Refining a nanobody against a DUF1439 protein

The target is a DUF1439 domain-containing protein from Burkholderiales, possibly a single domain of it. The binding site spans a set of β-strands, a neighboring helix and a loop. The binder is a 117-residue nanobody with three binding loops, CDR1 to CDR3.

Target sequence: MRMWLAMVALGLLLGCSPEYNWRQMDVAGGMVQALFPDRPDVVRRTLKFAGQDVDFTMTAATVNGAVFAVGYAKLPEALVRDKAGRVRMGQTVVASFYQNLGIDVPDQLPAFGRPFDITGRPDGKKTMRLRAVTWVLPHALVEGIVTARADEFPESQANEFLQGLKAGDQ

Starting nanobody: QVQLQESGGGLVEAGGSLRLSCLGSGLSFIFKTMGWFRQAPGKEREFVASIDLFRDRTNYADSVKGRFTISRDNAKNTVYLQMSSLKPEDTAVYYCAGINLLGALVWGQGTQVTVSS

The two are predicted to dock like this:
Amino acid sequence: MRMWLAMVALGLLLGCSPEYNWRQMDVAGGMVQALFPDRPDVVRRTLKFAGQDVDFTMTAATVNGAVFAVGYAKLPEALVRDKAGRVRMGQTVVASFYQNLGIDVPDQLPAFGRPFDITGRPDGKKTMRLRAVTWVLPHALVEGIVTARADEFPESQANEFLQGLKAGDQ
Amino acid sequence: QVQLQESGGGLVEAGGSLRLSCLGSGLSFIFKTMGWFRQAPGKEREFVASIDLFRDRTNYADSVKGRFTISRDNAKNTVYLQMSSLKPEDTAVYYCAGINLLGALVWGQGTQVTVSS
């Protein structure tokens, strides 16, 4: 009995290989501090919203089929001065998560600043799960997202990633 | 809502060149992979080329290797297909497609390419 328990315990230790290489990083030119589970890649582009050019940076890492991403939209001055416009932009972003997963947009959207989950079949075949949080700041819109197959969703790593996001002091 | 819009199709003589463009739009999701497919009359839609927008890795169908080049301009949110040494068998409707970070597959409406002999 003790040898069997020791072999099980040893097997658990050997099975704990570090697939996650957690790193604290400054992303989006230092505007966001994030704790990534591996070295991310960066894409920058200009998007249009309400006739305004919005500078957008997406920083993402993939680990074991799960994508961990931070999106940072630097707001143009017109939106910095327009709180209702910023809120509408944030609502559009949250609604797009539902649309991209093939789910009807709910009448009441999840609140900004709080994590929420969506499960859907974006291609009609694979069931995918998203955990996301969106912040609407005076000068920026920030999104944290984790996506994976629903049956392989990394619960604790997703929580650690999203809880570790810091967007300036806001 | 994310949308894809192709342009640059048309009529061209064999041996000629054409450049297709695909403009993507959307607020919160960047396409992870974008690419081109084509469908000739009476045939199934077939893969042409793809590009991974984070790692810049490209892939080509054997029938177009050395003749077609896929590229991107992230600032313009655009992917290009440069087609050279065109042959009559390249005649098809060319579709832009993208897979976003959530795994959703999005198609454009297609642009006709016709290569005359």
């Amino acid at each position: 009995m003790r040898m069997w328990l020791a072999m099980v315990a040893l097997g658990l230790l050997l099975g704990c290989s570090p697939e996650y290489n957690w790193r604290q990083m400054d992303v989006a030119g230092g505007m966001v501090q994030a704790l990534f589970p591996d070295r991310p890649d960066v894409v920058r582009r200009t998007l249009k919203f309400a006739g305004q050019d919005v500078d957008f940076t997406m920083t993402a890492a993939t680990v074991n089929g799960a994508v961990f991403a931070v999106g940072y939209a630097k707001l143009p001055e017109a939106l910095v001065r327009d709180k209702a416009g910023r809120v509408r932009m944030g609502q559009t972003v949250v609604a797009s998560f539902y649309q991209n997963l093939g789910i009807d947009v709910p009448d009441q959207l999840p609140a900004f600043g709080r994590p929420f989950d969506i499960t859907g079949r974006p291609d009609g075949k694979k069931t995918m799960r998203l955990r996301a949080v969106t912040w609407v700041l005076p000068h920026a819109l920030v999104e944290g997202i984790v996506t994976a197959r629903a049956d392989e969703f990394p619960e604790s790593q997703a929580n650690e990633f999203l809880q570790g996001l810091k967007a300036g002091d806001q | 809502q994310v949308q894809l819009q192709e342009s640059g199709g048309g009529l061209v003589e064999a041996g000629g060149s054409l450049r297709l463009s695909c403009l993507g739009s959307g607020l919160s999701f960047i396409f992870k992979t974008m690419g081109w497919f084509r469908q000739a009359p009476g045939k199934e839609r077939e893969f042409v080329a793809s590009i991974d927008l984070f790692r810049d890795r490209t892939n080509y169908a054997d029938s177009v290797k050395g003749r077609f080049t896929i590229s991107r301009d992230n600032a313009k949110n655009t992917v290009y297909l440069q087609m050279s040494s065109l042959k009559p068998e390249d005649t098809a409707v060319y579709y832009c497609a993208g897979i976003n970070l959530l795994g959703a597959l999005v198609w454009g409406q297609g642009t006709q390419v016709t290569v005359s002999s």

All structures here are computed, and each change in binding is a model's judgment of the interface, not a measurement. Numbering runs sequentially along each chain, without an antibody scheme. Residues belong to the binder unless identified as the target's. Each round modifies the current lead, initially the starting nanobody.

Round 1. What happens on changing Leu102 to Met in CDR3?

Prediction: The design ranks about the same, and the lead stays. Leucine lies against target Phe97, Asn100, Leu130 and Thr147. Methionine keeps Phe97 and Asn100 but loses the others, so this position seems to tolerate a more flexible hydrophobic side chain without benefiting.

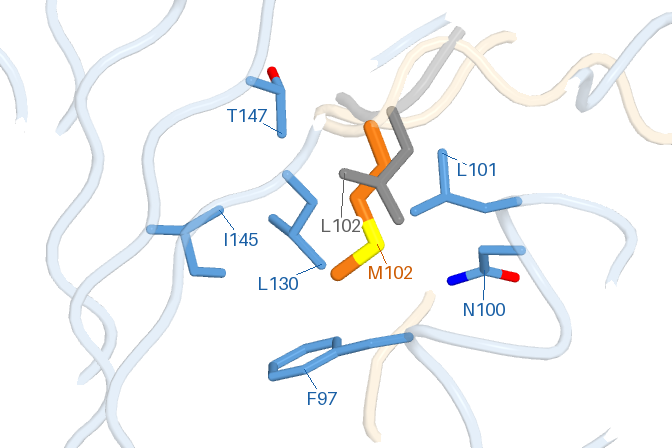
Leu102 to Met near target Phe97, Asn100 and Leu130, with the old side chain gray, the new one orange and target residues blue. Dashes in these pictures mark polar contacts in a single prediction; the text goes by what most predictions agree on, which may be fewer bonds.

Round 2. How do Leu27 to Arg in CDR1 and Arg55 to Tyr in CDR2 fare together?

Prediction: The design ranks worse and is dropped. Leu27 had rested on target Phe49 and Met89, while Arg55 formed a salt bridge with target Asp41. The variant has no reliable placement. Putting a charge against a hydrophobic patch could be responsible, as could removing the charge pair.

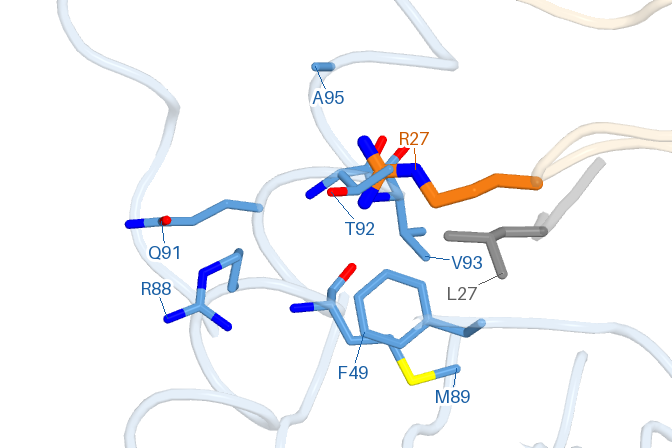
Leu27 to Arg, laid onto the earlier design's pose, near target Phe49, Met89 and Val93.

Round 3. What follows from Ser28 to Phe in CDR1 with Leu102 to Tyr?

Prediction: The modelled interface improves, and both changes enter the lead. Ser28 touched target Val93 and hydrogen-bonded to target Ser96. Phenylalanine gives up that bond but reaches target Leu47, Phe56, Ala73 and Met89 as well as Val93. Tyr102 keeps leucine's partners and adds target Ile145. The rings probably fill hydrophobic space between helix and strands, though their contributions cannot be separated.

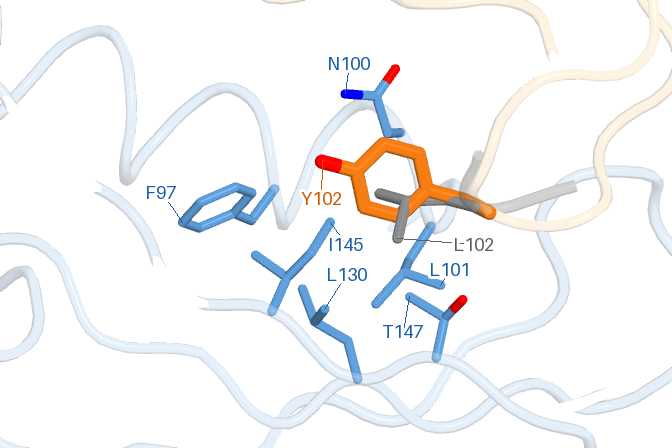
Leu102 to Tyr among target Phe97, Asn100, Leu130, Ile145 and Thr147.

Round 4. What is the effect of Leu101 to Tyr and Gly103 to Pro, both in CDR3?

Prediction: The modelled interaction is essentially unchanged, and neither is kept. Tyr101 retains target Met58 and adds target Ala60 and Val67, but the backbone hydrogen bond to target Thr147 disappears. Gly103 only grazed the target loop, whereas proline presses on target Leu101, Met128 and Thr147. New packing may simply offset the lost bond.

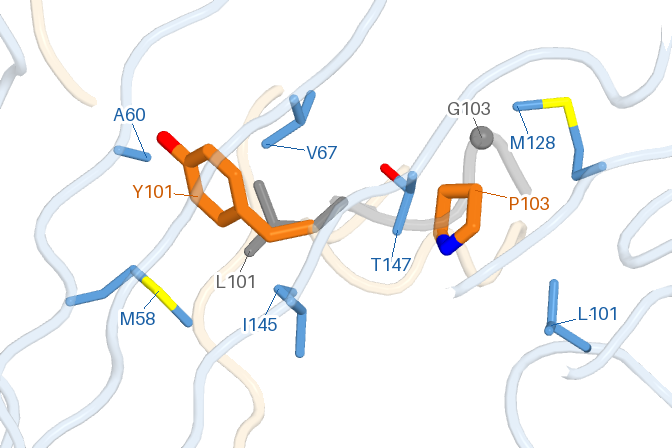
Leu101 to Tyr and Gly103 to Pro, with target Met58, Val67, Met128 and Thr147.

Round 5. Does Leu105 to Arg in CDR3 make a difference?

Prediction: The change is predicted to be harmless but is not adopted. Arginine could in principle pair with target Asp123, yet like leucine it merely brushes that residue.

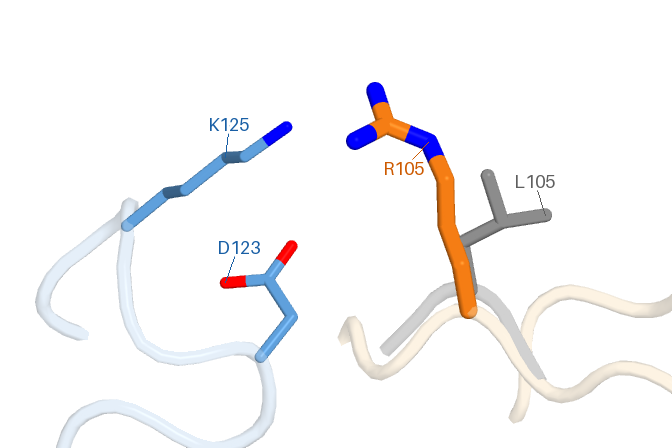
Leu105 to Arg beside target Asp123 and Lys125.

Round 6. What about Phe31 to Met in CDR1, with Leu101 to Pro and Ala104 to Tyr in CDR3?

Prediction: The design ranks far worse and is discarded. Phe31 had no stable target contact, Leu101 met target Met58 and Thr147, and Ala104 sat against target Pro122. The model cannot dock the variant with confidence. Proline restricts the backbone and lacks an amide hydrogen, which could disrupt CDR3, but the other changes may share the blame.

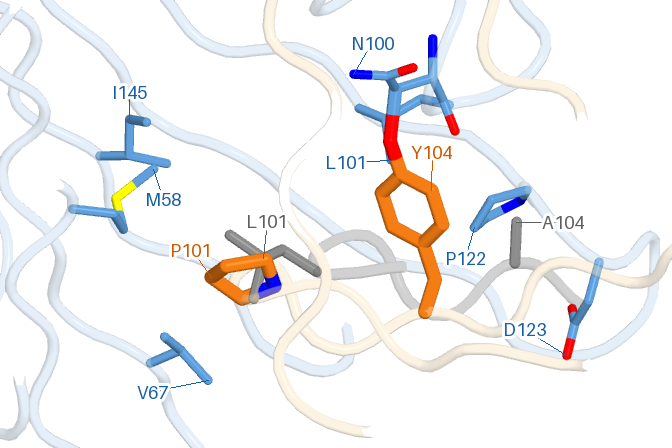
Ala104 to Tyr and Leu101 to Pro, near target Met58, Val67 and Pro122.

Round 7. How does CDR1 respond to Phe29 to Val and Ile30 to Phe?

Prediction: The modelled interaction gets stronger, making this the current lead. Position 29 exchanges packing against target Asn100 for a backbone hydrogen bond to target Arg45. Phe30 keeps isoleucine's contacts with target Arg45, Phe56 and Met58 and extends to target Val43. Together they seem to seat the loop more snugly on the strands.

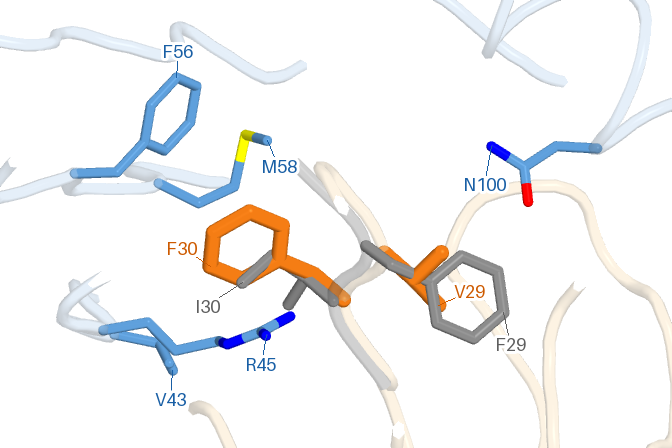
Ile30 to Phe and Phe29 to Val, with target Val43, Arg45, Phe56, Met58 and Asn100.

Round 8. What does Leu105 to Arg do in this new background?

Prediction: The ranking again holds steady, so leucine remains. Either side chain only skims target Asp123, a reminder that a nearby opposite charge does not guarantee a salt bridge.

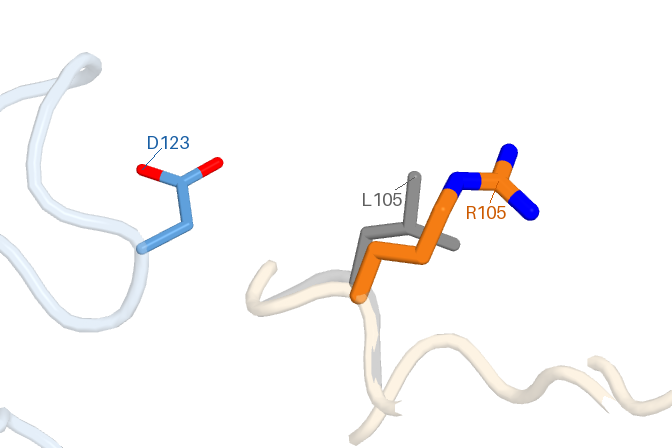
Leu105 to Arg next to target Asp123.

Round 9. What comes of Leu101 to Ile alone?

Prediction: The modelled interface is comparable, and the lead is unchanged. Isoleucine, an equally hydrophobic isomer, reproduces both the packing on target Met58 and the backbone hydrogen bond to target Thr147.

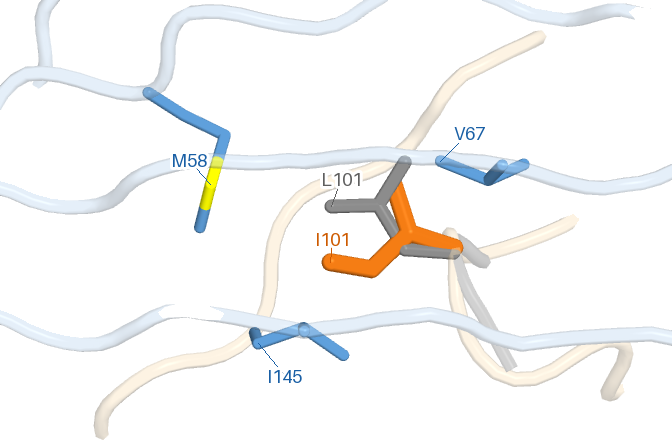
Leu101 to Ile near target Met58, Val67 and Ile145.

Round 10. How does Arg55 to Tyr perform alongside Leu101 to Gly?

Prediction: The modelled interface deteriorates sharply, and the pair is rejected. Arg55 had held target Asp41 and the backbone of target Arg39, while Leu101 covered target Met58. No dependable binding geometry emerges. Tyrosine cannot form the salt bridge and glycine has no side chain to pack, so either loss might matter.

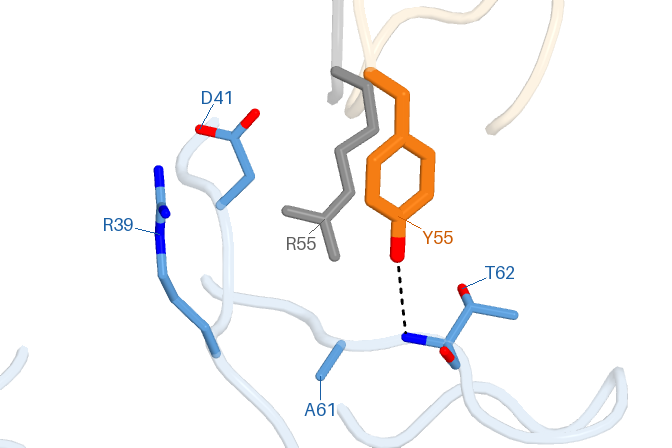
Arg55 to Tyr near target Arg39, Asp41, Ala61 and Thr62.

Round 11. What if the only change is Arg55 to Lys?

Prediction: Lysine is predicted to be helpful and joins the lead. It preserves the salt bridge to target Asp41 while giving up the hydrogen bond to target Arg39. Elsewhere, the backbones of Gly26 and framework Ala75 gain hydrogen bonds to target Arg45 and Thr46, respectively. The smaller positive group may let the nanobody settle differently, since the local contacts alone do not explain the gain.

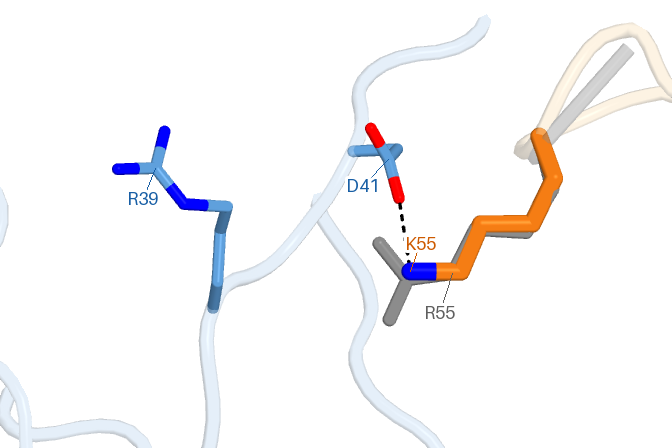
Arg55 to Lys beside target Arg39 and Asp41.

Round 12. What results from Phe28 to Tyr together with Phe30 to Tyr?

Prediction: The modelled interaction gets weaker, so both phenylalanines stay. Tyr28 keeps target Phe56 and Val93 and reaches target Glu143, but leaves target Leu47, Met89, Thr92 and Ser96. Tyr30 loses target Arg45 and hydrogen-bonds to the same Glu143. Burying both hydroxyls near one carboxylate may cost more than that bond repays.

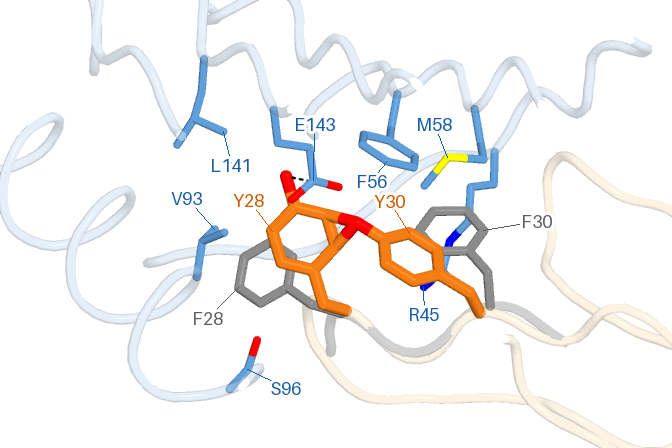
Phe28 to Tyr and Phe30 to Tyr, with target Arg45, Phe56, Met58, Val93 and Glu143.

Round 13. Where do Phe28 to Asn, Phe30 to Pro and Ala104 to Arg take the design?

Prediction: The combination is predicted to be very harmful and is set aside. Asn28 scarcely reaches the surface that phenylalanine covered, and Pro30 retains only target Met58. Backbone hydrogen bonds from Val29, Ala75 and Gly103 vanish. Arg104 keeps target Pro122 and adds a hydrogen bond to the backbone of target Gln99, apparently too little to make up for the missing rings.

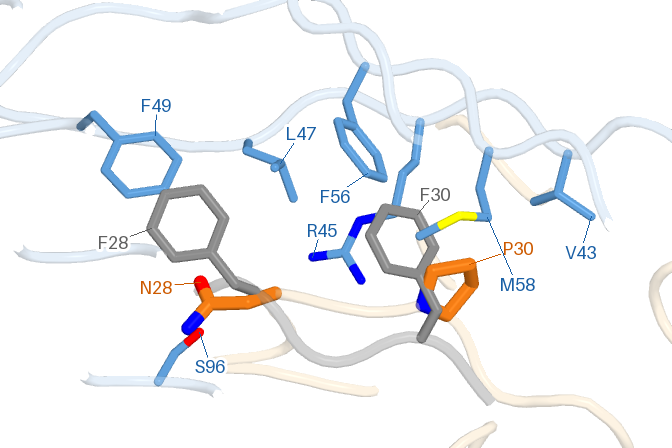
Phe28 to Asn and Phe30 to Pro, with target Arg45, Leu47, Phe56 and Met58.

Round 14. What is the outcome of Lys32 to Leu in CDR1 with Arg57 to Thr in CDR2?

Prediction: The design ranks better and becomes the current lead. Lys32 lay against target Thr62, whereas leucine meets target Val67, a natural hydrophobic partner. Position 57 has no lasting target contact before or after. In CDR3, Leu101 gains target Ile145, and the Leu105 backbone bonds to target Asp123. The new packing is a plausible cause, though an indirect effect of Thr57 cannot be excluded.

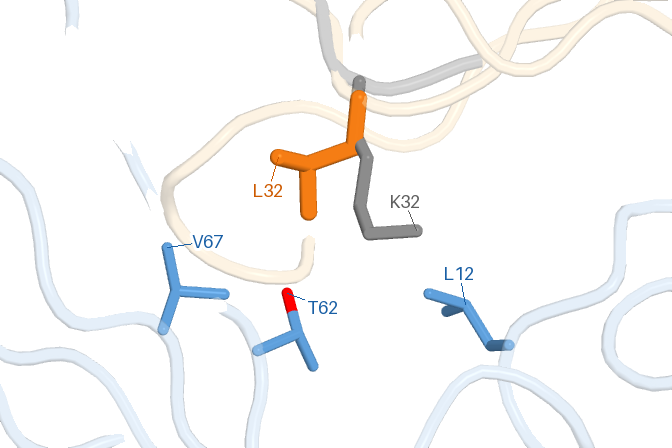
Lys32 to Leu near target Thr62 and Val67.

Round 15. What happens with Phe28 to Tyr, plus Asn100 to Thr and Leu101 to Ile in CDR3?

Prediction: The modelled interface improves, and all three changes are kept. Tyr28 leaves target Leu47, Met89, Thr92 and Ser96, retains target Val93, and gains target Phe56, Met58, Phe97 and a hydrogen bond to target Glu143. Ile101 trades target Val67 and Ile145 for Met58 while keeping the backbone bond to target Thr147. Neither asparagine nor threonine at 100 steadily contacts the target. Unlike in round 12, position 30 is phenylalanine, which may leave Glu143 free for Tyr28, but no change here is isolated.

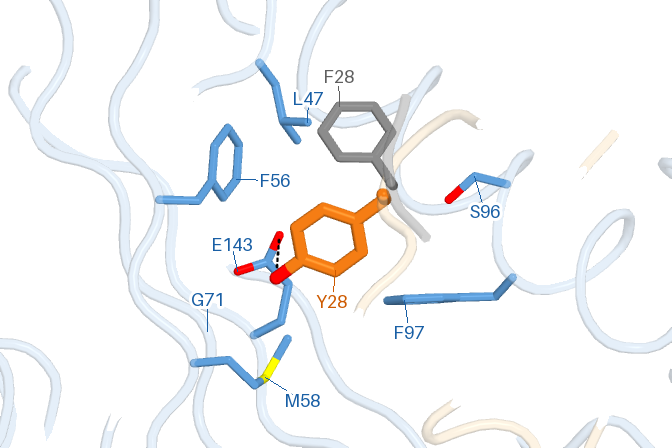
Phe28 to Tyr among target Phe56, Met58, Phe97 and Glu143.

The round 15 design is the best overall, ranking far better than the start with a confidently predicted interface. Its changed residues are Tyr28, Val29, Phe30, Leu32, Lys55, Thr57, Thr100, Ile101 and Tyr102.

Final nanobody: QVQLQESGGGLVEAGGSLRLSCLGSGLYVFFLTMGWFRQAPGKEREFVASIDLFKDTTNYADSVKGRFTISRDNAKNTVYLQMSSLKPEDTAVYYCAGITIYGALVWGQGTQVTVSS

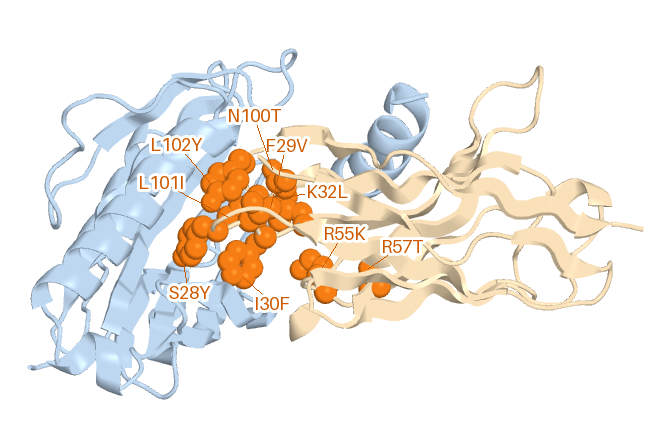
The whole final complex, with the target pale blue, the binder pale orange and side chains that differ from the start as orange spheres.

For this target, the predictions favor aromatic rings at binder positions 28, 30 and 102, covering the hydrophobic surface around target Phe56, Met58, Val93, Phe97 and Leu130. Tyr28 can also bond to target Glu143, with phenylalanine beside it at 30. They favor leucine at 32 against target Val67, a hydrophobic side chain at 101 against target Met58, and a positive charge at 55, preferably lysine, facing target Asp41. Leu27 and Phe54 supply further packing, while backbone hydrogen bonds to target Arg45, Thr46, Asp123, Lys126 and Thr147 help hold the modelled pose.

Arginine at 105 offers no predicted gain. The features to avoid, each seen only alongside other changes, are arginine at 27, tyrosine at 55, glycine or proline at 101, paired tyrosines at 28 and 30, and loss of the rings at those two positions.